How do you grip a surface that is both greasy and charged? The site on this phage protein mixes aromatic and aliphatic side chains with aspartates, spread over strands, loops and a helix. Covering the grease releases water, but any polar group covered along with it needs a new partner.

Target sequence: MAKYRKKPVEVEAFLFDVDPAPDWFIEKTNSREIVLGYEMDSVFCLIPTLEGQMYGSAGDYIIKGIQGEIYPCKADIFEATYEKVE

Starting nanobody: QVQLQESGGGLVQAGGSLRLSCAASGNFLIFFGRGWYRQAPGKEREFVAAINSRRITSYADSVKGRFTISRDNAKNTVYLQMNSLKPEDTAVYYCASILQDYWGQGTQVTVSS

Here is the predicted structure of the unmutated complex.
Amino acid sequence: MAKYRKKPVEVEAFLFDVDPAPDWFIEKTNSREIVLGYEMDSVFCLIPTLEGQMYGSAGDYIIKGIQGEIYPCKADIFEATYEKVE
Amino acid sequence: QVQLQESGGGLVQAGGSLRLSCAASGNFLIFFGRGWYRQAPGKEREFVAAINSRRITSYADSVKGRFTISRDNAKNTVYLQMNSLKPEDTAVYYCASILQDYWGQGTQVTVSS
Repeated sequence: MAKYRKKPVEVEAFLFDVDPAPDWFIEKTNSREIVLGYEMDSVFCLIPTLEGQMYGSAGDYIIKGIQGEIYPCKADIFEATYEKVE
Repeated sequence: QVQLQESGGGLVQAGGSLRLSCAASGNFLIFFGRGWYRQAPGKEREFVAAINSRRITSYADSVKGRFTISRDNAKNTVYLQMNSLKPEDTAVYYCASILQDYWGQGTQVTVSS
């Protein structure tokens, strides 16, 4: 079988409700495009995407993709598939 | 409308301590994370410390071990205990939400040598 290596890309990301959010996220919460809520002592967000509305929990990464799309990712999945490039 | 109000700033000698308070009005902020930022004259605003809804904290490297952030949800207030103050800590300190664009007016902290 053929093996493939994914071309590297860099994205911006932060830990939701752990790190201070970057300006590109705060703009969306200010405009209410991203909705913040609170449930069971934890903050969540609802993020509109082309695939539908996605649910982000505290401690998930929020990613800004190379096309500007914003979406959540579970921390264990993010850490298994991304590395910090600083 | 949400308002954040800082207090506790002032003039203190190097090595001294101050405790800043950030009181919030409005129901939504009782559960949301807040942080402290500071801006010295001629410099960009920089992150100092944050505490989230579950009391998980983060600190800038320059203040670790000297500053402690905490929260009292009954009073809807976040505190910044600043110990071992240095002249480099002189700045206007702002309280802000970590997830939304809500900011206090700032409180001046001046550390004399």

Residues are numbered sequentially along each chain, not by an antibody scheme. All structures and binding changes here are computed, and none is measured. Each variant is built on the best design so far, the incumbent, and compared with it.

## Variant 1: I98Q

The binder's Ile98, in CDR3, rests against the target's Asp17 and Pro20 and shares a backbone hydrogen bond with Ala21. Can glutamine do the same job?

Prediction: The swap is damaging, and the model finds no reliable binding pose. A polar amide is probably a poor cover for the proline ring.

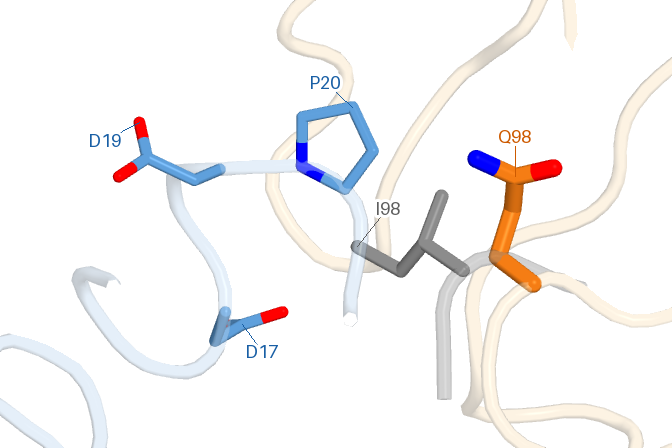
I98Q beside the target's Asp17, Asp19 and Pro20, with the old side chain gray, the new one orange and target residues blue. Dashes in these pictures mark polar contacts in a single prediction; some don't hold up in repeat predictions, and the text doesn't count them.

## Variant 2: F31L

In CDR1, Phe31 leans on the target's Tyr38. Does this contact need a ring?

Prediction: Leucine is tolerated, though it offers no gain and Phe31 stays. It still reaches Tyr38, suggesting that aromatic stacking is optional here.

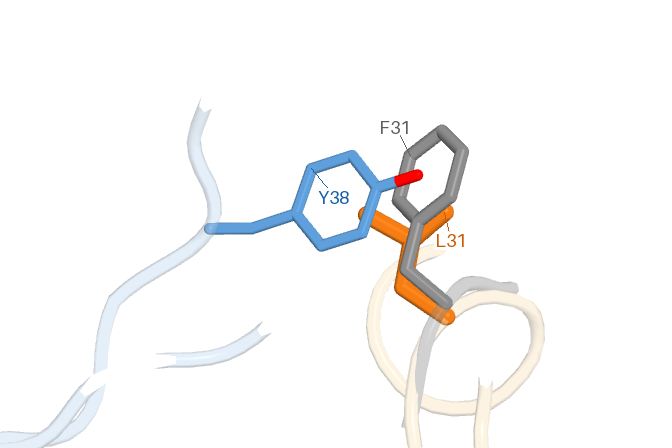
F31L next to the target's Tyr38.

## Variant 3: F32N/S58L/I98F

The binder's Phe32 covers the target's Leu36 and Val43, Ser58 has no lasting contact, and Ile98 lies against Asp17 and Pro20. What if all three change?

Prediction: A weaker binder is expected, with no dependable placement on the target. Losing the hydrophobic ring at 32 or crowding position 98 could be responsible, but the effects can't be separated.

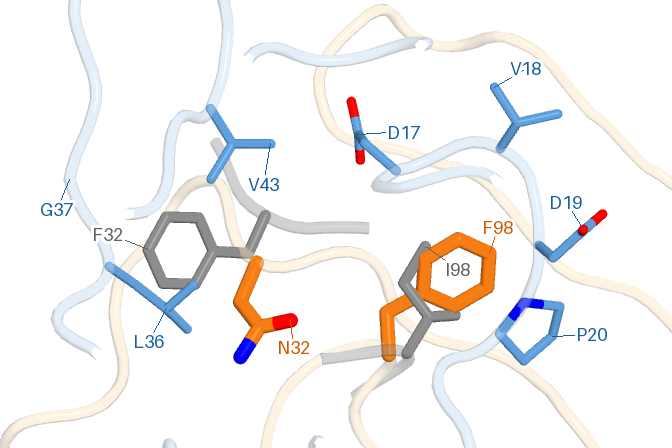
I98F and F32N among the target's Asp17, Pro20, Leu36 and Val43.

## Variant 4: F31Y/D101L

Phe31 touches the target's Tyr38, while Asp101 in CDR3 meets Asn30 and hydrogen-bonds to it through the binder's backbone. How do an added hydroxyl and a lost charge fare?

Prediction: Together they are damaging. The pose becomes uncertain, so there are no contacts to show which swap matters.

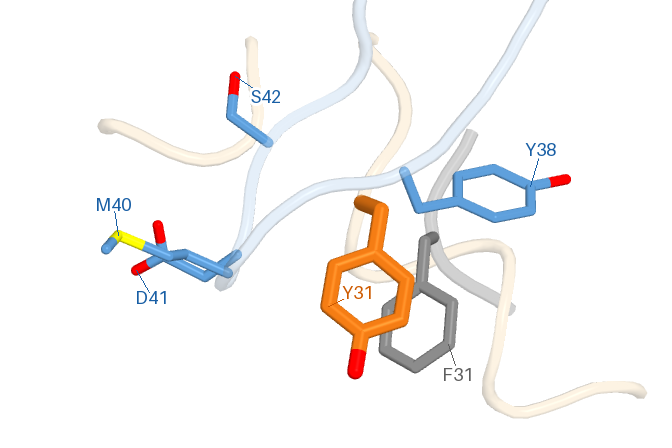
F31Y near the target's Tyr38, Met40, Asp41 and Ser42.

## Variant 5: F28Y/L99V/Q100S

The binder's Phe28 makes no consistent contact. Leu99 sits against the target's Phe16, Asp17 and Leu36, with a backbone hydrogen bond to Thr29, and Gln100 also touches Leu36. What comes of adding a hydroxyl to CDR1 while trimming CDR3?

Prediction: This is expected to be a much stronger binder, and it becomes the incumbent with all three swaps.

Tyr28 lies along the target's Leu36, Gly37 and Tyr38 and hydrogen-bonds to the Leu36 backbone. Val99 keeps leucine's contacts, while Ser100 only grazes Ile26, Thr29 and Leu36. The binder's Leu29 now reaches Leu36, and Phe32 adds Phe16 and Gly37. A slimmer CDR3 may let CDR1 settle closer, though no single swap can claim the gain.

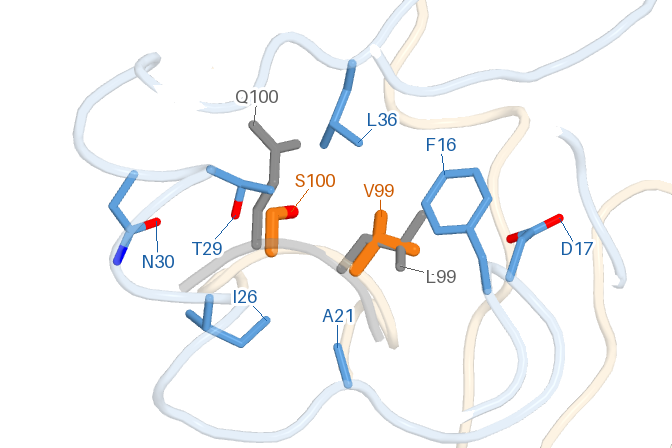
L99V and Q100S with the target's Phe16, Asp17, Ile26, Thr29 and Leu36.

## Variant 6: G33N

The backbone of the binder's Gly33 hydrogen-bonds to the target's Asp17. Is there room for a polar side chain too?

Prediction: Asparagine is severely damaging and leaves no credible pose. Glycine probably permits a close approach, or a backbone shape, that asparagine cannot match.

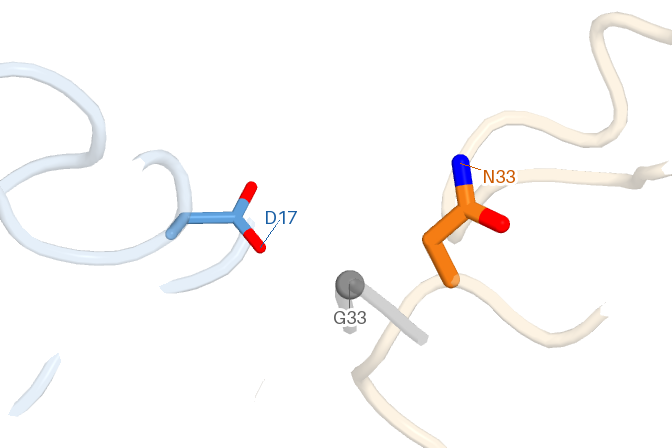
G33N beside the target's Asp17.

## Variant 7: F31K

Phe31 still rests on the target's Tyr38. What does a positive charge do here?

Prediction: Binding is expected to be essentially unchanged, and the incumbent keeps Phe31. Lysine also touches Tyr38, presumably with its carbon chain, leaving the charge in water.

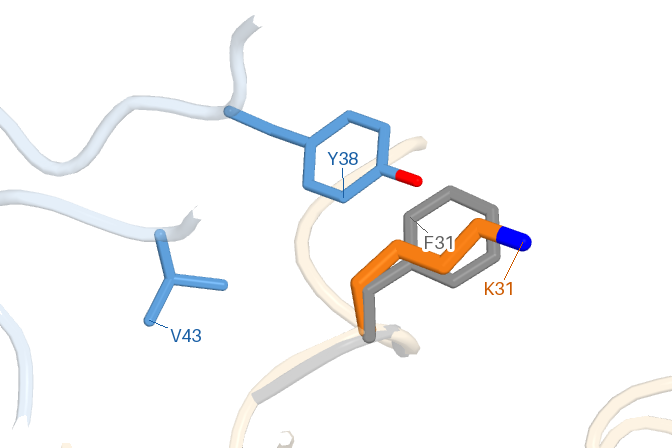
F31K with the target's Tyr38 and Val43.

## Variant 8: F32Y

The binder's Phe32 now nestles among the target's Phe16, Leu36, Gly37 and Val43. Can it take a hydroxyl?

Prediction: The result is expected to be a far weaker binder. Tyr32 retains contact with Phe16, Leu36 and Val43 and even hydrogen-bonds to the backbone of Gly37 and Phe44. Those bonds may not repay the cost of stripping water from a hydroxyl and fitting it into a snug hydrophobic patch.

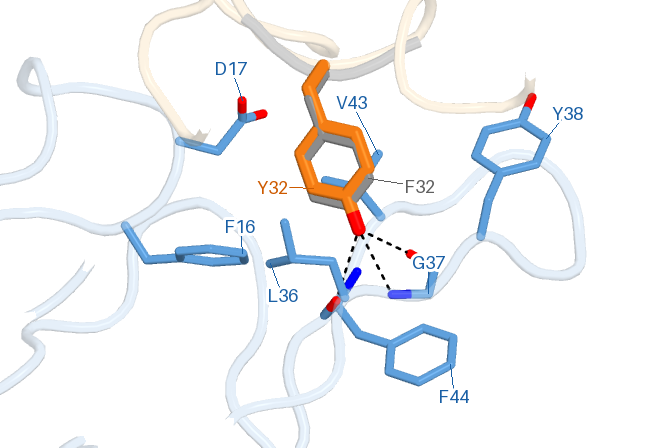
F32Y among the target's Phe16, Leu36, Gly37, Val43 and Phe44.

## Variant 9: S100E

The binder's Ser100 brushes the target's Ile26, Thr29 and Leu36. How does a longer, acidic side chain fit?

Prediction: It is strongly damaging. Glu100 presses against Leu36, while the binder's Tyr28 loses its hydrogen bond and its contacts with Leu36 and Gly37. Glutamate seems to compete with Tyr28 for space, and it brings a charge next to a greasy residue.

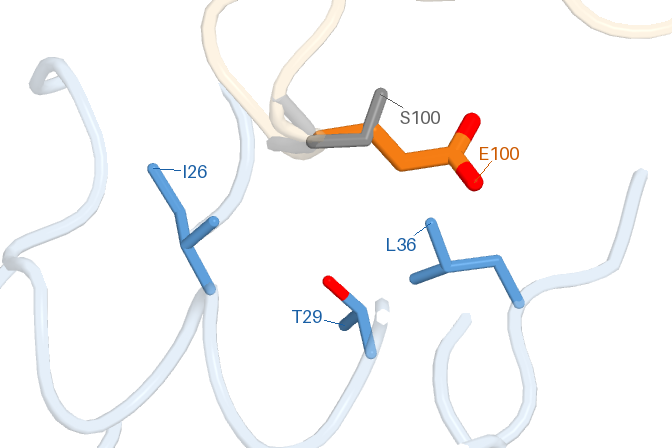
S100E near the target's Ile26, Thr29 and Leu36.

## Variant 10: V99T

The binder's Val99 touches the target's Phe16, Asp17 and Leu36, and its backbone bonds to Thr29. Does threonine, nearly the same shape, behave alike?

Prediction: Expect a much weaker binder. Thr99 keeps only the Phe16 contact, and neighboring Ile98 loses the target's Pro20. Since leucine and valine both make the full set of contacts, hydrophobicity appears to matter more than exact shape.

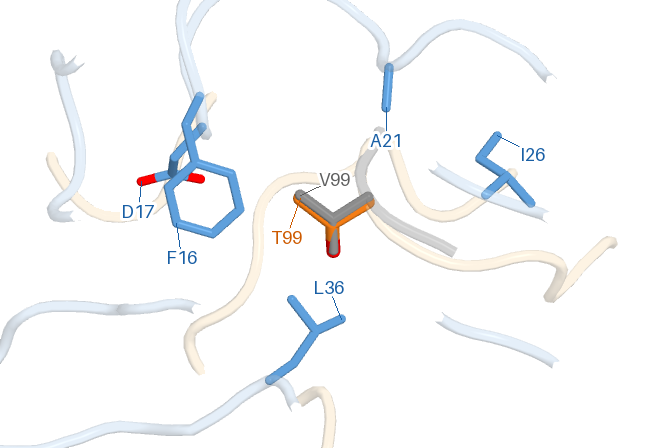
V99T with the target's Phe16, Asp17 and Leu36.

## Variant 11: A50G

Ala50, in CDR2, makes only glancing contact with the target's Val18. Does its methyl group matter?

Prediction: Removing it is damaging. Gly50 has no persistent contact with the target. So light a touch hardly explains the loss, and added backbone flexibility may contribute.

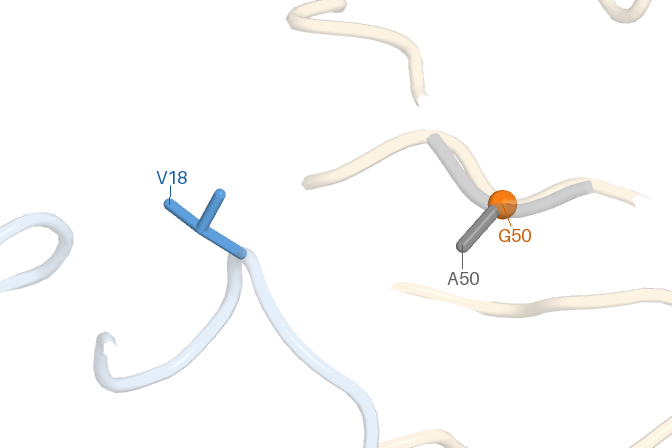
A50G beside the target's Val18.

## Variant 12: F31H/S58T

The binder's Phe31 contacts the target's Tyr38, and Ser58 now skims Val18. What do a more polar ring and an extra methyl bring?

Prediction: The pair is advantageous, and both swaps enter the incumbent. His31 still meets Tyr38, Thr58 still skims Val18, and the binder's Tyr37 loses a contact with Pro20. These contacts explain neither the gain nor which swap supplies it.

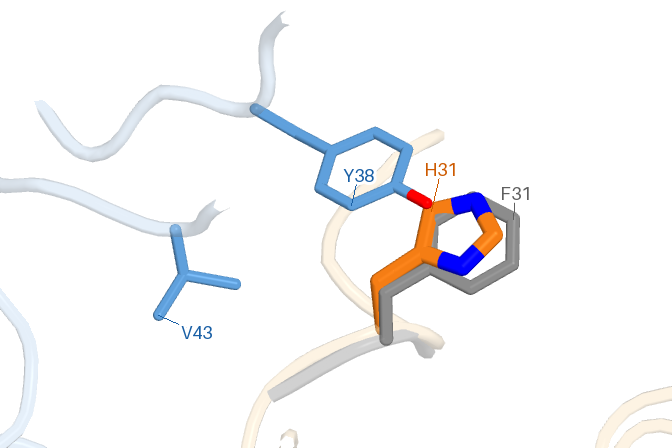
F31H with the target's Tyr38 and Val43.

## Variant 13: S53R

Ser53, in CDR2, hydrogen-bonds to the target's Asp17 through both backbone and side chain, and touches Val43. What happens with a long, positive side chain in its place?

Prediction: The variant is expected to be a stronger binder and takes over as the incumbent.

Arg53 gives up serine's contacts, but forms a salt bridge with the target's Asp41 and both lies against and hydrogen-bonds to Tyr38. The binder's Ile56 gains contact with Val18 as Asn52 loses it, and Thr58 bonds to the Val18 backbone. Arginine's reach and complementary charge are the likely benefit.

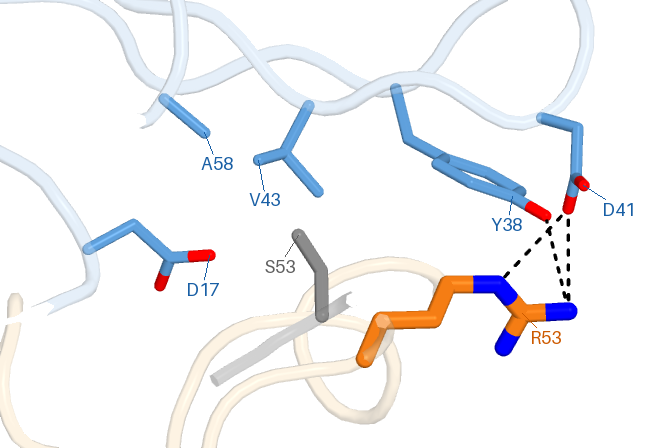
S53R among the target's Asp17, Tyr38, Asp41 and Val43.

## Variant 14: Y28S/D101H

The binder's Tyr28 spans the target's Leu36, Gly37 and Tyr38 and bonds to the Leu36 backbone, while Asp101 holds Asn30. Can serine and histidine stand in?

Prediction: This combination is damaging. His101 still touches and hydrogen-bonds to Asn30, but Ser28 manages only a faint contact with Tyr38. The missing tyrosine is the likelier cause, although neither swap is tested alone.

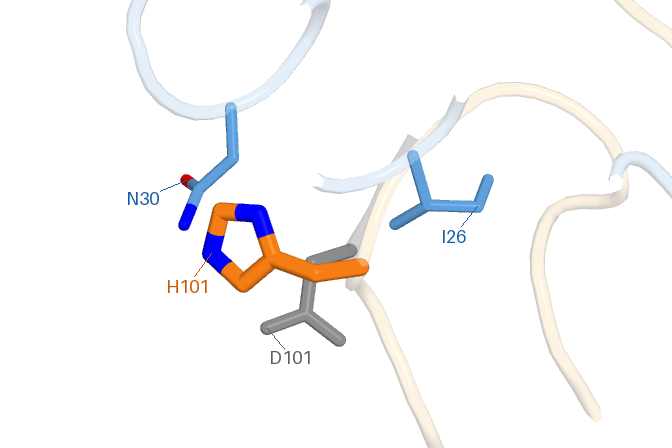
D101H near the target's Ile26 and Asn30.

## Variant 15: N52D

The binder's Asn52 lies against the target's Asp17 and hydrogen-bonds to its backbone. Is an acid interchangeable with the amide?

Prediction: Binding is expected to be far weaker. Asp52 stays beside Asp17 but loses the hydrogen bond, and like charges probably repel. The binder's Tyr28 also loses Tyr38, and Ile56 loses Val18. New contacts from Phe32 to Asp17 and from Arg54 to the target's Ala58 evidently don't compensate.

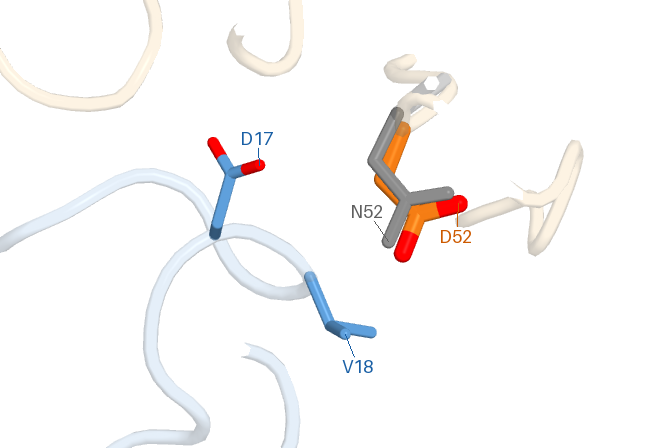
N52D beside the target's Asp17 and Val18.

## Variant 16: N52Y/R53N/V99L

In the incumbent, Asn52 bonds to the target's Asp17 backbone, Arg53 engages Tyr38 and Asp41, and Val99 contacts Phe16, Asp17, Thr29 and Leu36. What follows from reworking CDR2 and restoring Leu99?

Prediction: The trio is heavily damaging, and the model cannot settle on a pose. Leu99 fits in the starting design, so suspicion falls on the bulk at 52 and the lost charge at 53, without proof for either.

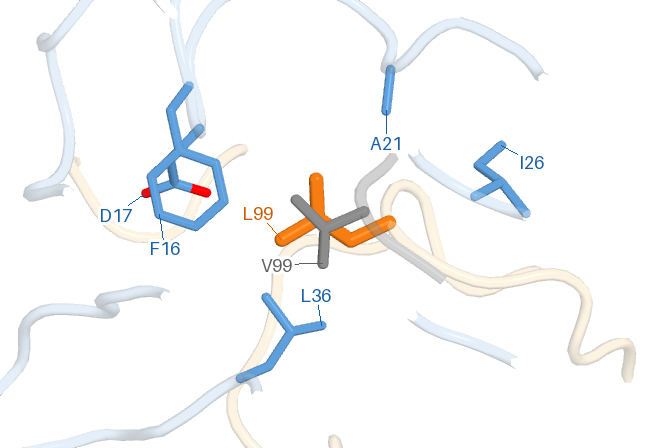
V99L with the target's Phe16, Asp17 and Leu36.

## Variant 17: F32A/D101Y

The binder's Phe32 fills the space between the target's Phe16, Leu36, Gly37 and Val43, and Asp101 meets Asn30. What if one position loses a ring and the other gains one?

Prediction: A weaker binder is expected. Ala32 reaches only Val43. Tyr101 keeps the Asn30 interactions and adds Ile26, and Arg53 draws closer to Asp41, but these gains probably cannot offset the vacated hydrophobic patch.

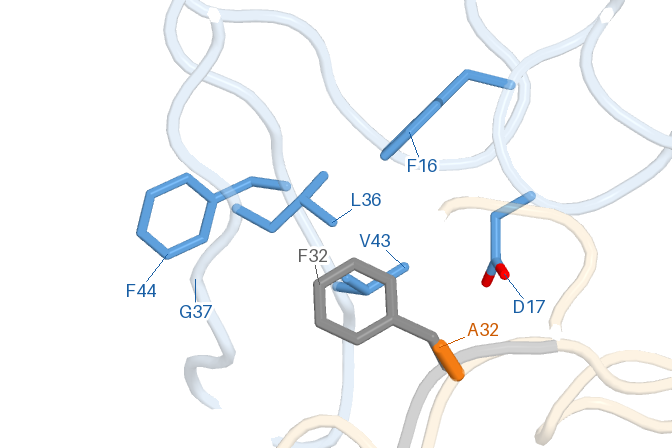
F32A among the target's Phe16, Leu36, Gly37 and Val43.

## Variant 18: I98E/D101G

The binder's Ile98 covers the target's Asp17, Val18 and Pro20 and pairs backbones with Ala21, while Asp101 sits at Asn30. Can the negative charge move from 101 to 98?

Prediction: The change is very damaging, with no trustworthy pose. Glutamate would put a charge near the target's Asp17 and Asp19, and glycine may loosen CDR3. Either could contribute.

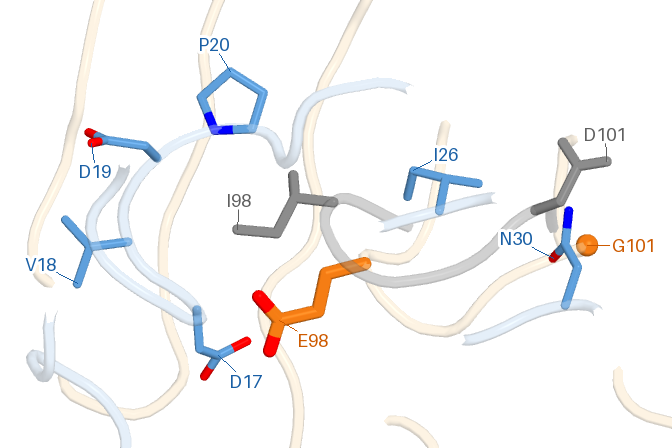
I98E/D101G, laid onto the earlier design's pose, near the target's Asp17, Asp19, Pro20 and Asn30.

## What the target wants

The best design is variant 13, which carries F28Y/F31H/S53R/S58T/L99V/Q100S. It has a confidently modelled interface and is predicted to be a much stronger binder than the start.

Final nanobody: QVQLQESGGGLVQAGGSLRLSCAASGNYLIHFGRGWYRQAPGKEREFVAAINRRRITTYADSVKGRFTISRDNAKNTVYLQMNSLKPEDTAVYYCASIVSDYWGQGTQVTVSS

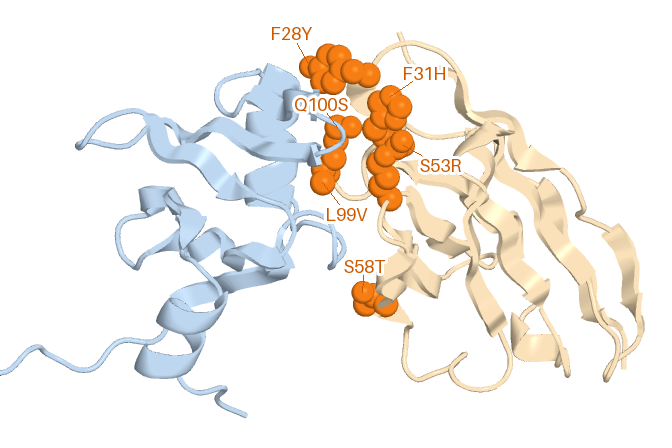
The final complex, with the target pale blue, the binder pale orange and side chains that differ from the start as orange spheres.

The predictions favor a hydrophobic center: the binder's Phe32 and Val99 against the target's Phe16 and Leu36, and Ile98 over Val18 and Pro20. Polar replacements fare badly at all three positions, even when they add hydrogen bonds.

Around that center, they favor polar groups with specific partners. The binder's Tyr28 bonds to the target's Leu36 backbone, Gly33 and Asn52 hold Asp17, and Arg53 reaches Tyr38 and Asp41. Asp101 meets Asn30, though it is never changed alone and its importance is less certain. Position 31 is forgiving, accepting several chemistries against Tyr38.

The predictions argue for keeping glycine at 33, alanine at 50 and a small residue at 100, and against placing acids beside the target's Asp17 or Leu36.